# Fitting a minibinder to 5-formyltetrahydrofolate cyclo-ligase

The site on this target, 5-formyltetrahydrofolate cyclo-ligase from an Actinomycetota bacterium, mixes greasy and charged side chains across helices and loops. The chemical problem is to cover the nonpolar surface while compensating any polar group that loses its water.

The target sequence: MSESKREGHDGKISRMTNTSANERKAQLRKTMRAGRESEFGCGEAHSRGLIEIVARNGFSIISGYEEFDNEPSLAGLRQWCSENGVEVLLPKMVSETELIWLGAKGQTEFSTVELVIMPALAAGRDGSRLGRGKGYFDRAVAGNRAARVVVVHDSELFESVPTEEFDQFASAVVTCGETIHCDGRLN

The starting binder, 66 residues long: LSEPERRYLEYKKKAAEYKAQVDALKESDPEYNKALIFYMYQSNLARVAMQRARERAAATGIPPKV

Backbone model:
């Protein structure tokens, strides 16, 4: 019946209970939101890291976000993309649960996106991310082949953050000080 | 003290306070995860503040006092 089980793996192997994972997520969100107001700015350092990824991978269509509540700036990236013929789709909420994506000529199919740049309250070096809790980006990238990059402030980077079964991991995390390649899919 | 140095001292003090709370709790206590999260975040803030203090010192030629 129940065989001996082998544990001793990474210690993340199955905190799959919704109650425990939800509590850790909720507490971390509360902490990070409160701290976000005091985060140091870093000028264009996030954009420089993102531009390097876009240029080295030859992406032509990416998606971004409009900065809210002291999220890392994409202004330098968006300017560079405009100057270099890279289209940036931006999300627009059309309900509490749904986004559409707007490019230069209006609504554009998200399936055309090659790189998704995502905001987060916290990220892990393993590519885990903690969003604001609405699930917009997780739903958008589910089943999409686009590469995923998460942008956080230096203090918002951990070894890992709480996740649940269908949370979408990033291929890279960009902070002011570094770019962490999480799964080797990006150049 | 420069602003990053003042922040470093503040965050380091807060991190020590939360570390003491974590050390006093069992992992099963309902407040354990909260204290651990606060400790980890304050520790990150202290690290970043020290990095900023070092960057300012390099830019101004005035060594940090912390």

All structures and effects on binding here are a model's computed estimates, and none has been measured. Each mutant is built on and compared with the baseline, the best design so far. Initially, the binder's second helix lies across target residues Arg24 to Met32 and Asp154 to Phe158.

## The contact face of the second helix

Changing binder asparagine 44 to aspartate gives a mutant that is far inferior by the score. Asn44 hydrogen-bonds to the backbone of target Ser155 and Leu157, whereas the mutant cannot be placed reliably on the target. Aspartate has a similar shape but carries a charge and lacks the amide NH2, so a hydrogen-bond donor probably matters here.

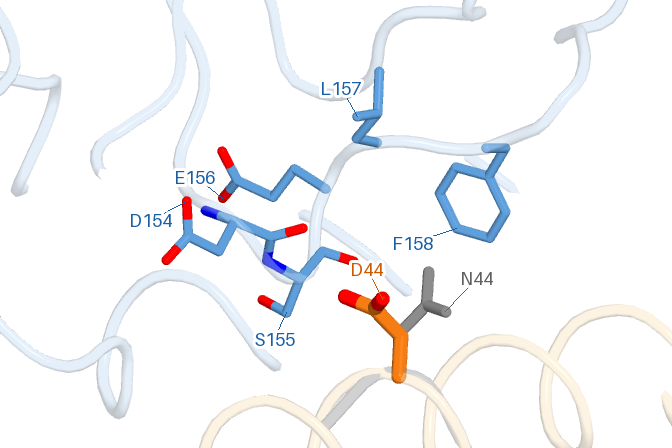
Asparagine 44 to aspartate, overlaid on the baseline pose near target Ser155, Leu157 and Phe158, with the old side chain gray, the new one orange and target residues blue. The close-ups each come from a single predicted structure, whose polar contacts are dashed; the description keeps to bonds found in a majority of the models.

With binder lysine 34 to leucine, the result is inferior. Lys34 rests against target Gln27, while Leu34 meets Arg24 and Leu28 in a shifted pose. New nonpolar contacts form, but binder Ile37 leaves target Gln27 and Thr31, and binder Arg52 loses its salt bridge to target Asp154. The added greasy contact apparently does not repay those losses.

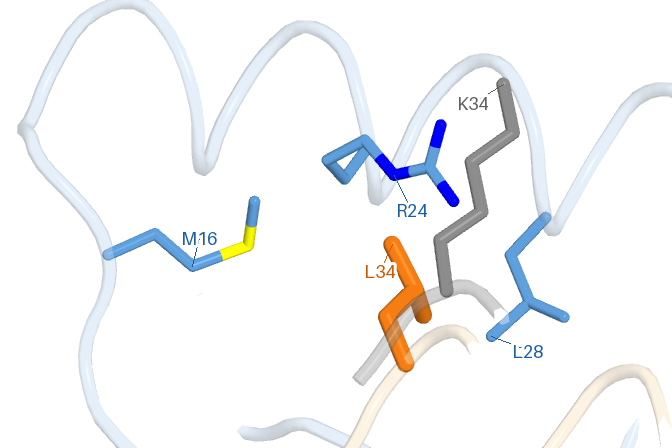
Lysine 34 to leucine, with the old binder overlaid on the new pose, near target Met16, Arg24 and Leu28.

Pairing binder lysine 34 to phenylalanine with tyrosine 41 to leucine proves far inferior. In the baseline, Lys34 touches target Gln27 and Tyr41 covers target Thr31 and Met32. The mutant has no dependable docked arrangement, and the damage cannot be assigned to either mutation alone.

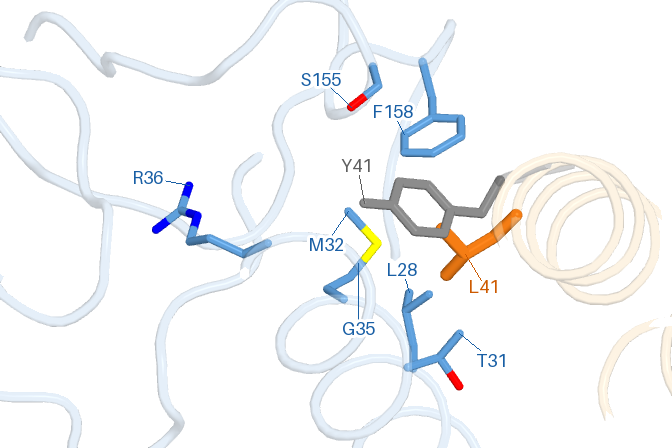
Tyrosine 41 to leucine, near target Leu28, Thr31, Met32 and Phe158.

Binder asparagine 44 to proline is also far inferior by the score, and the model finds no convincing placement. Proline cannot supply the amide's hydrogen bonds to target Ser155 and Leu157, and it may distort the middle of the helix too.

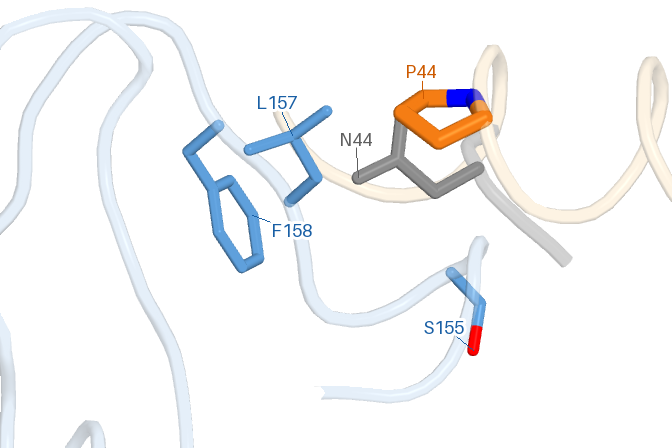
Asparagine 44 to proline, overlaid on the baseline pose beside target Ser155, Leu157 and Phe158.

## The start of the second helix

Binder alanine 35 to proline is superior by the score and becomes the baseline. Neither residue keeps a steady contact with the target, so contacts do not explain the gain. Proline is generally better tolerated near the start of a helix, where it might steady the backbone.

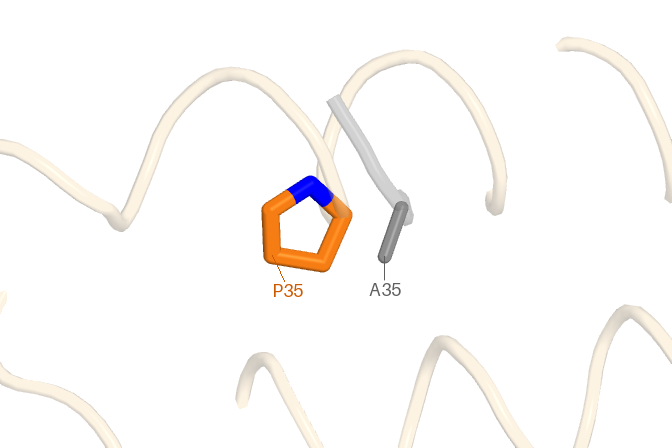
Alanine 35 to proline, with no target residue near enough to draw.

Adding binder leucine 36 to phenylalanine yields a superior design, which is carried forward. Leu36 only grazes target Arg24, whereas Phe36 lies against it, plausibly because an aromatic face suits arginine's flat, charged end. The pose also moves: binder Met40 reaches target Leu28, binder Ile37 leaves target Thr31, and binder Arg47 loses a hydrogen bond to the backbone of target Asp154.

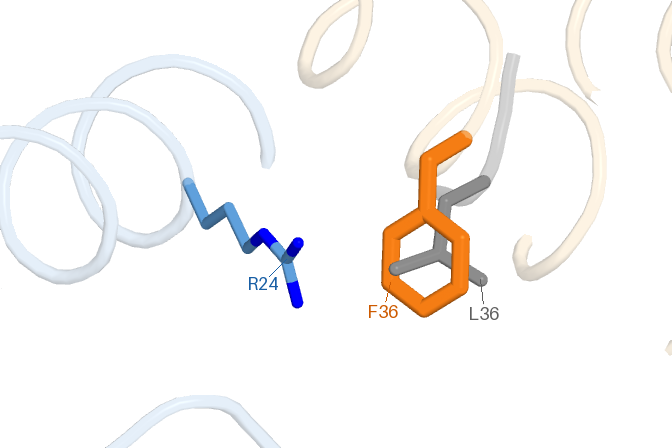
Leucine 36 to phenylalanine, beside target Arg24.

## The target's backbone at Leu157 and patch around Leu28

On the baseline carrying Pro35 and Phe36, binder asparagine 44 to aspartate comes out inferior. This time there is a pose to inspect, though a shifted one. Asp44 touches target Ser155 and Phe158, but the hydrogen bonds to the Ser155 and Leu157 backbone are gone, which supports the need for a donor. Binder Arg47 regains its bond to target Asp154, while binder Ile37 parts from target Arg24.

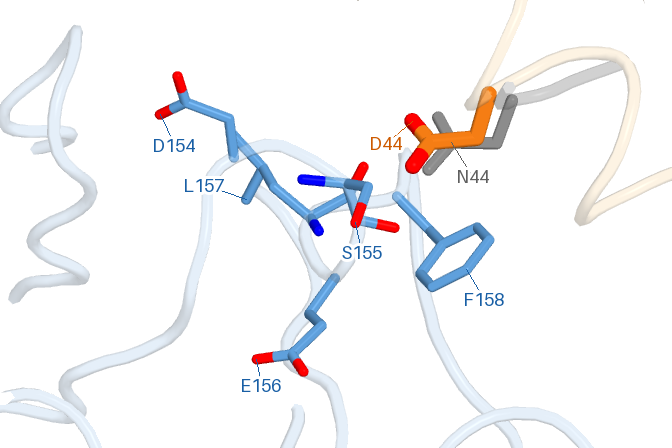
Asparagine 44 to aspartate, alongside target Asp154 through Phe158.

Mutating binder isoleucine 37 to glutamate is inferior by the score. Ile37 nestles against target Arg24, Gln27 and Leu28, while Glu37 touches target Ile13 instead. As the binder moves, its Asn33 loses hydrogen bonds to target Glu23 and Arg24, and its Phe36 leaves Arg24, although its Pro4 and Arg7 find new contacts. A carboxylate probably fits poorly against the hydrocarbon portions of this patch.

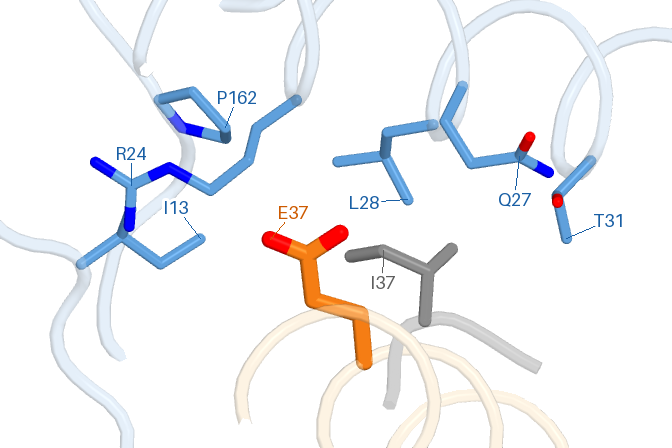
Isoleucine 37 to glutamate, near target Ile13, Arg24, Gln27 and Leu28.

The mutant with binder arginine 47 to glutamine is far inferior. Arg47 sits close to target Arg125, which looks repulsive, but it also hydrogen-bonds to the backbone of target Leu157. Gln47 holds no lasting contact, the pose changes, and binder Met40 comes off target Leu28. The backbone bond seems to be worth more than relief from the like charge.

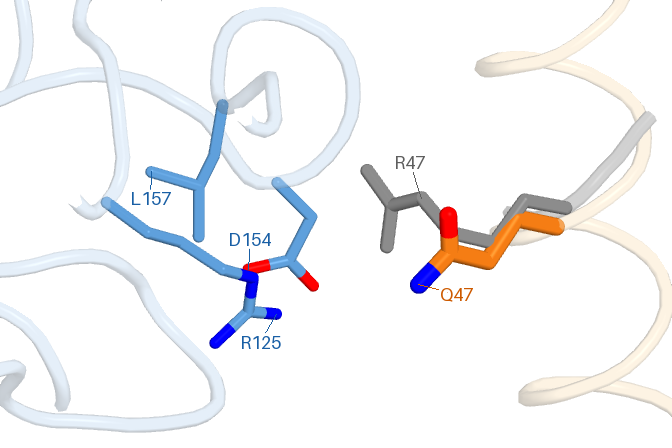
Arginine 47 to glutamine, with target Arg125, Asp154 and Leu157.

Together, binder glutamate 27 to serine and isoleucine 37 to leucine are inferior. Glu27, in a loop, brushes target Glu7 and Arg24, and Ser27 only skims target Arg15. Leu37 keeps target Gln27 and Leu28 and trades Arg24 for Met16 and Thr31. In the altered pose, binder Asn33 again loses its hydrogen bonds to target Glu23 and Arg24. That may be the cost, but neither mutation is isolated.

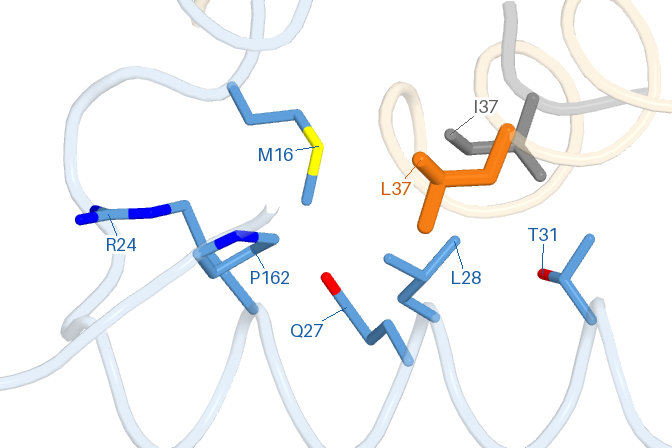
Isoleucine 37 to leucine, near target Met16, Arg24, Gln27, Leu28 and Thr31.

By the score, binder arginine 47 to asparagine is far inferior. The bond to target Leu157 disappears with nothing stable in its place, presumably because the short amide cannot reach. The binder slides, its Ile37 swapping target Arg24 for Thr31 and its Met40 losing target Leu28.

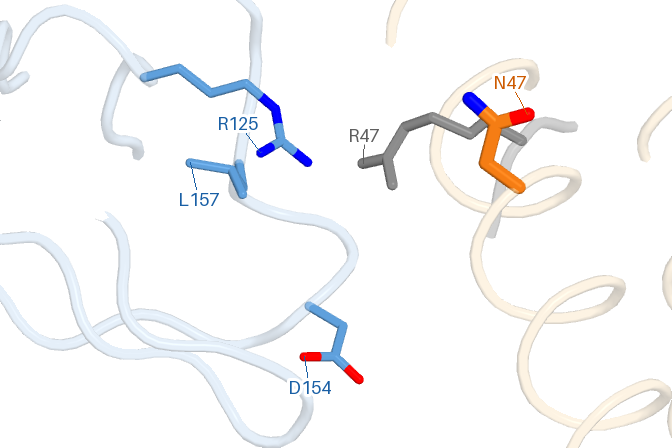
Arginine 47 to asparagine, beside target Arg125, Asp154 and Leu157.

Binder arginine 47 to methionine turns out inferior. Methionine is fairly long and uncharged, but it cannot donate a hydrogen bond to target Leu157 and finds no persistent contact. All three replacements remove both the like charge and the backbone bond, though the contacts do not clearly explain why methionine costs less.

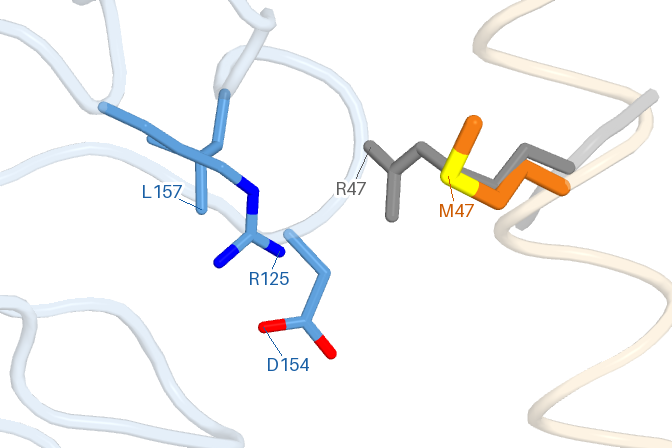
Arginine 47 to methionine, near target Arg125, Asp154 and Leu157.

## The target's loops at Gly11 and Ser160

Combining binder tyrosine 39 to serine with methionine 40 to tyrosine is superior by the score, and both mutations join the baseline. Position 39 has no steady target contact before or after. Met40 lies against target Leu28 and Phe158. Tyr40 keeps Phe158, exchanges Leu28 for Gly11 and Ile13, and hydrogen-bonds to the backbone of target Gly11 and Ser160.

A ring tipped with a hydroxyl appears well suited to bridging these two loops. The contacts point to Tyr40, but without a single mutant the credit belongs to the pair.

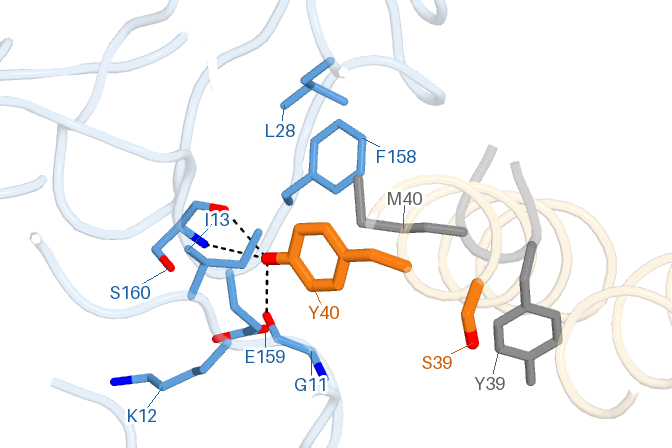
Methionine 40 to tyrosine and tyrosine 39 to serine, with target Gly11, Ile13, Leu28, Phe158 and Ser160.

## The target's helix from Glu23 to Met32

Taking binder asparagine 33to glycine produces a far inferior mutant. Asn33 hydrogen-bonds to target Glu23 and Arg24 and leans on Arg24. Glycine keeps none of this, and the pose shifts. Losing a polar anchor is the likely cause, and extra backbone flexibility may contribute.

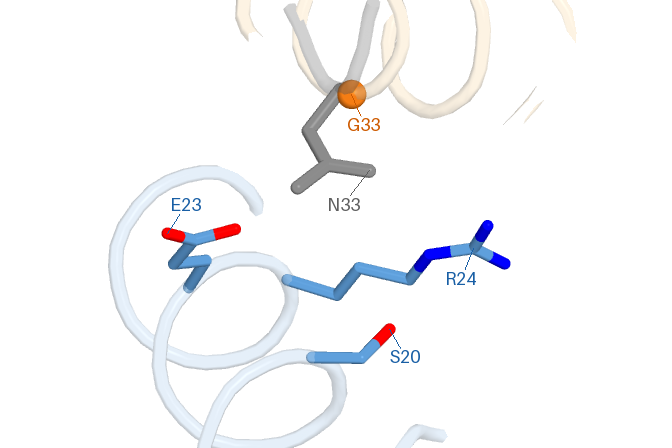
Asparagine 33 to glycine, near target Ser20, Glu23 and Arg24.

Binder tyrosine 41 to methionine is far inferior by the score. Tyr41 spans target Thr31 and Met32, whereas Met41 retains only Thr31, and a new contact between binder Ser43 and target Asp10 does not compensate. A broad, rigid ring probably covers this surface better than a flexible chain. The earlier double mutant containing Leu41 is consistent with that reading.

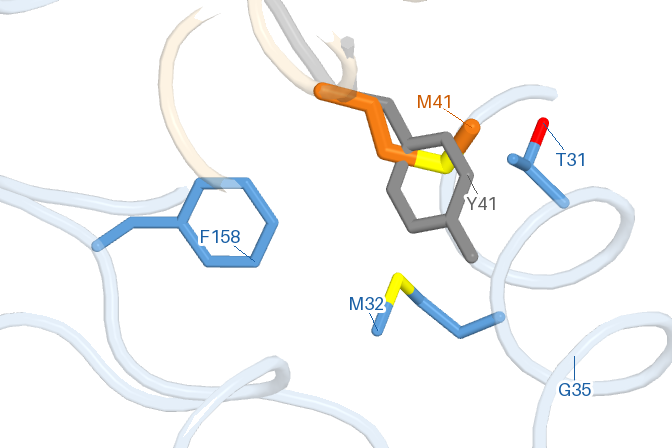
Tyrosine 41 to methionine, with target Thr31, Met32, Gly35 and Phe158.

## The whole interface

The best design carries alanine 35 to proline, leucine 36 to phenylalanine, tyrosine 39 to serine and methionine 40 to tyrosine. It is far superior to the start by the score, and its interface is predicted with confidence.

Its sequence: LSEPERRYLEYKKKAAEYKAQVDALKESDPEYNKPFIFSYYQSNLARVAMQRARERAAATGIPPKV

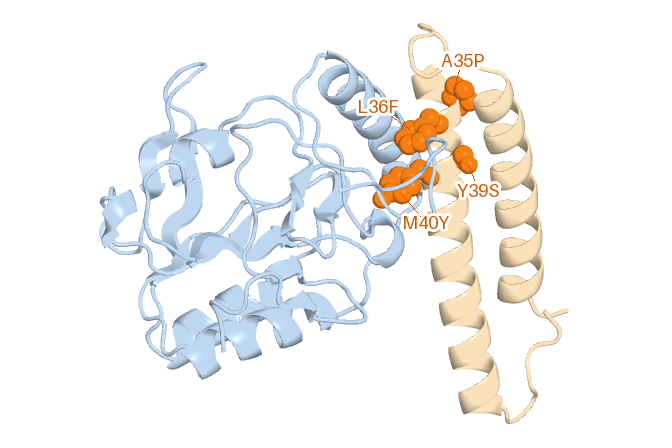
The final complex, with the target pale blue, the binder pale orange and side chains that differ from the start as orange spheres.

The predictions favor a binder helix with polar anchors on either side of a nonpolar, largely aromatic middle. At one end, the Asn33 amide engages target Glu23 and Arg24. At the other, Asn44 offers a neutral donor to the target backbone at Ser155 and Leu157, and Arg47 supplies a long donor that reaches Leu157 despite the nearby positive charge.

Between them, the favored binder residues are an aromatic Phe36 against target Arg24, a branched hydrophobic Ile37 by target Leu28, and the Tyr41 ring over target Thr31 and Met32. Tyr40, introduced with Ser39, links the target's two loops, and Pro35 is favored without steady contact. Binder Glu27 and Arg52 form modelled salt bridges to target Arg24 and Asp154, respectively, though neither is tested alone.

On the binder, the predictions argue against carboxylates at 37 or 44, proline at 44, leucine at 34, glycine at 33, giving up the ring at 41, and replacing Arg47 merely because it sits near another arginine.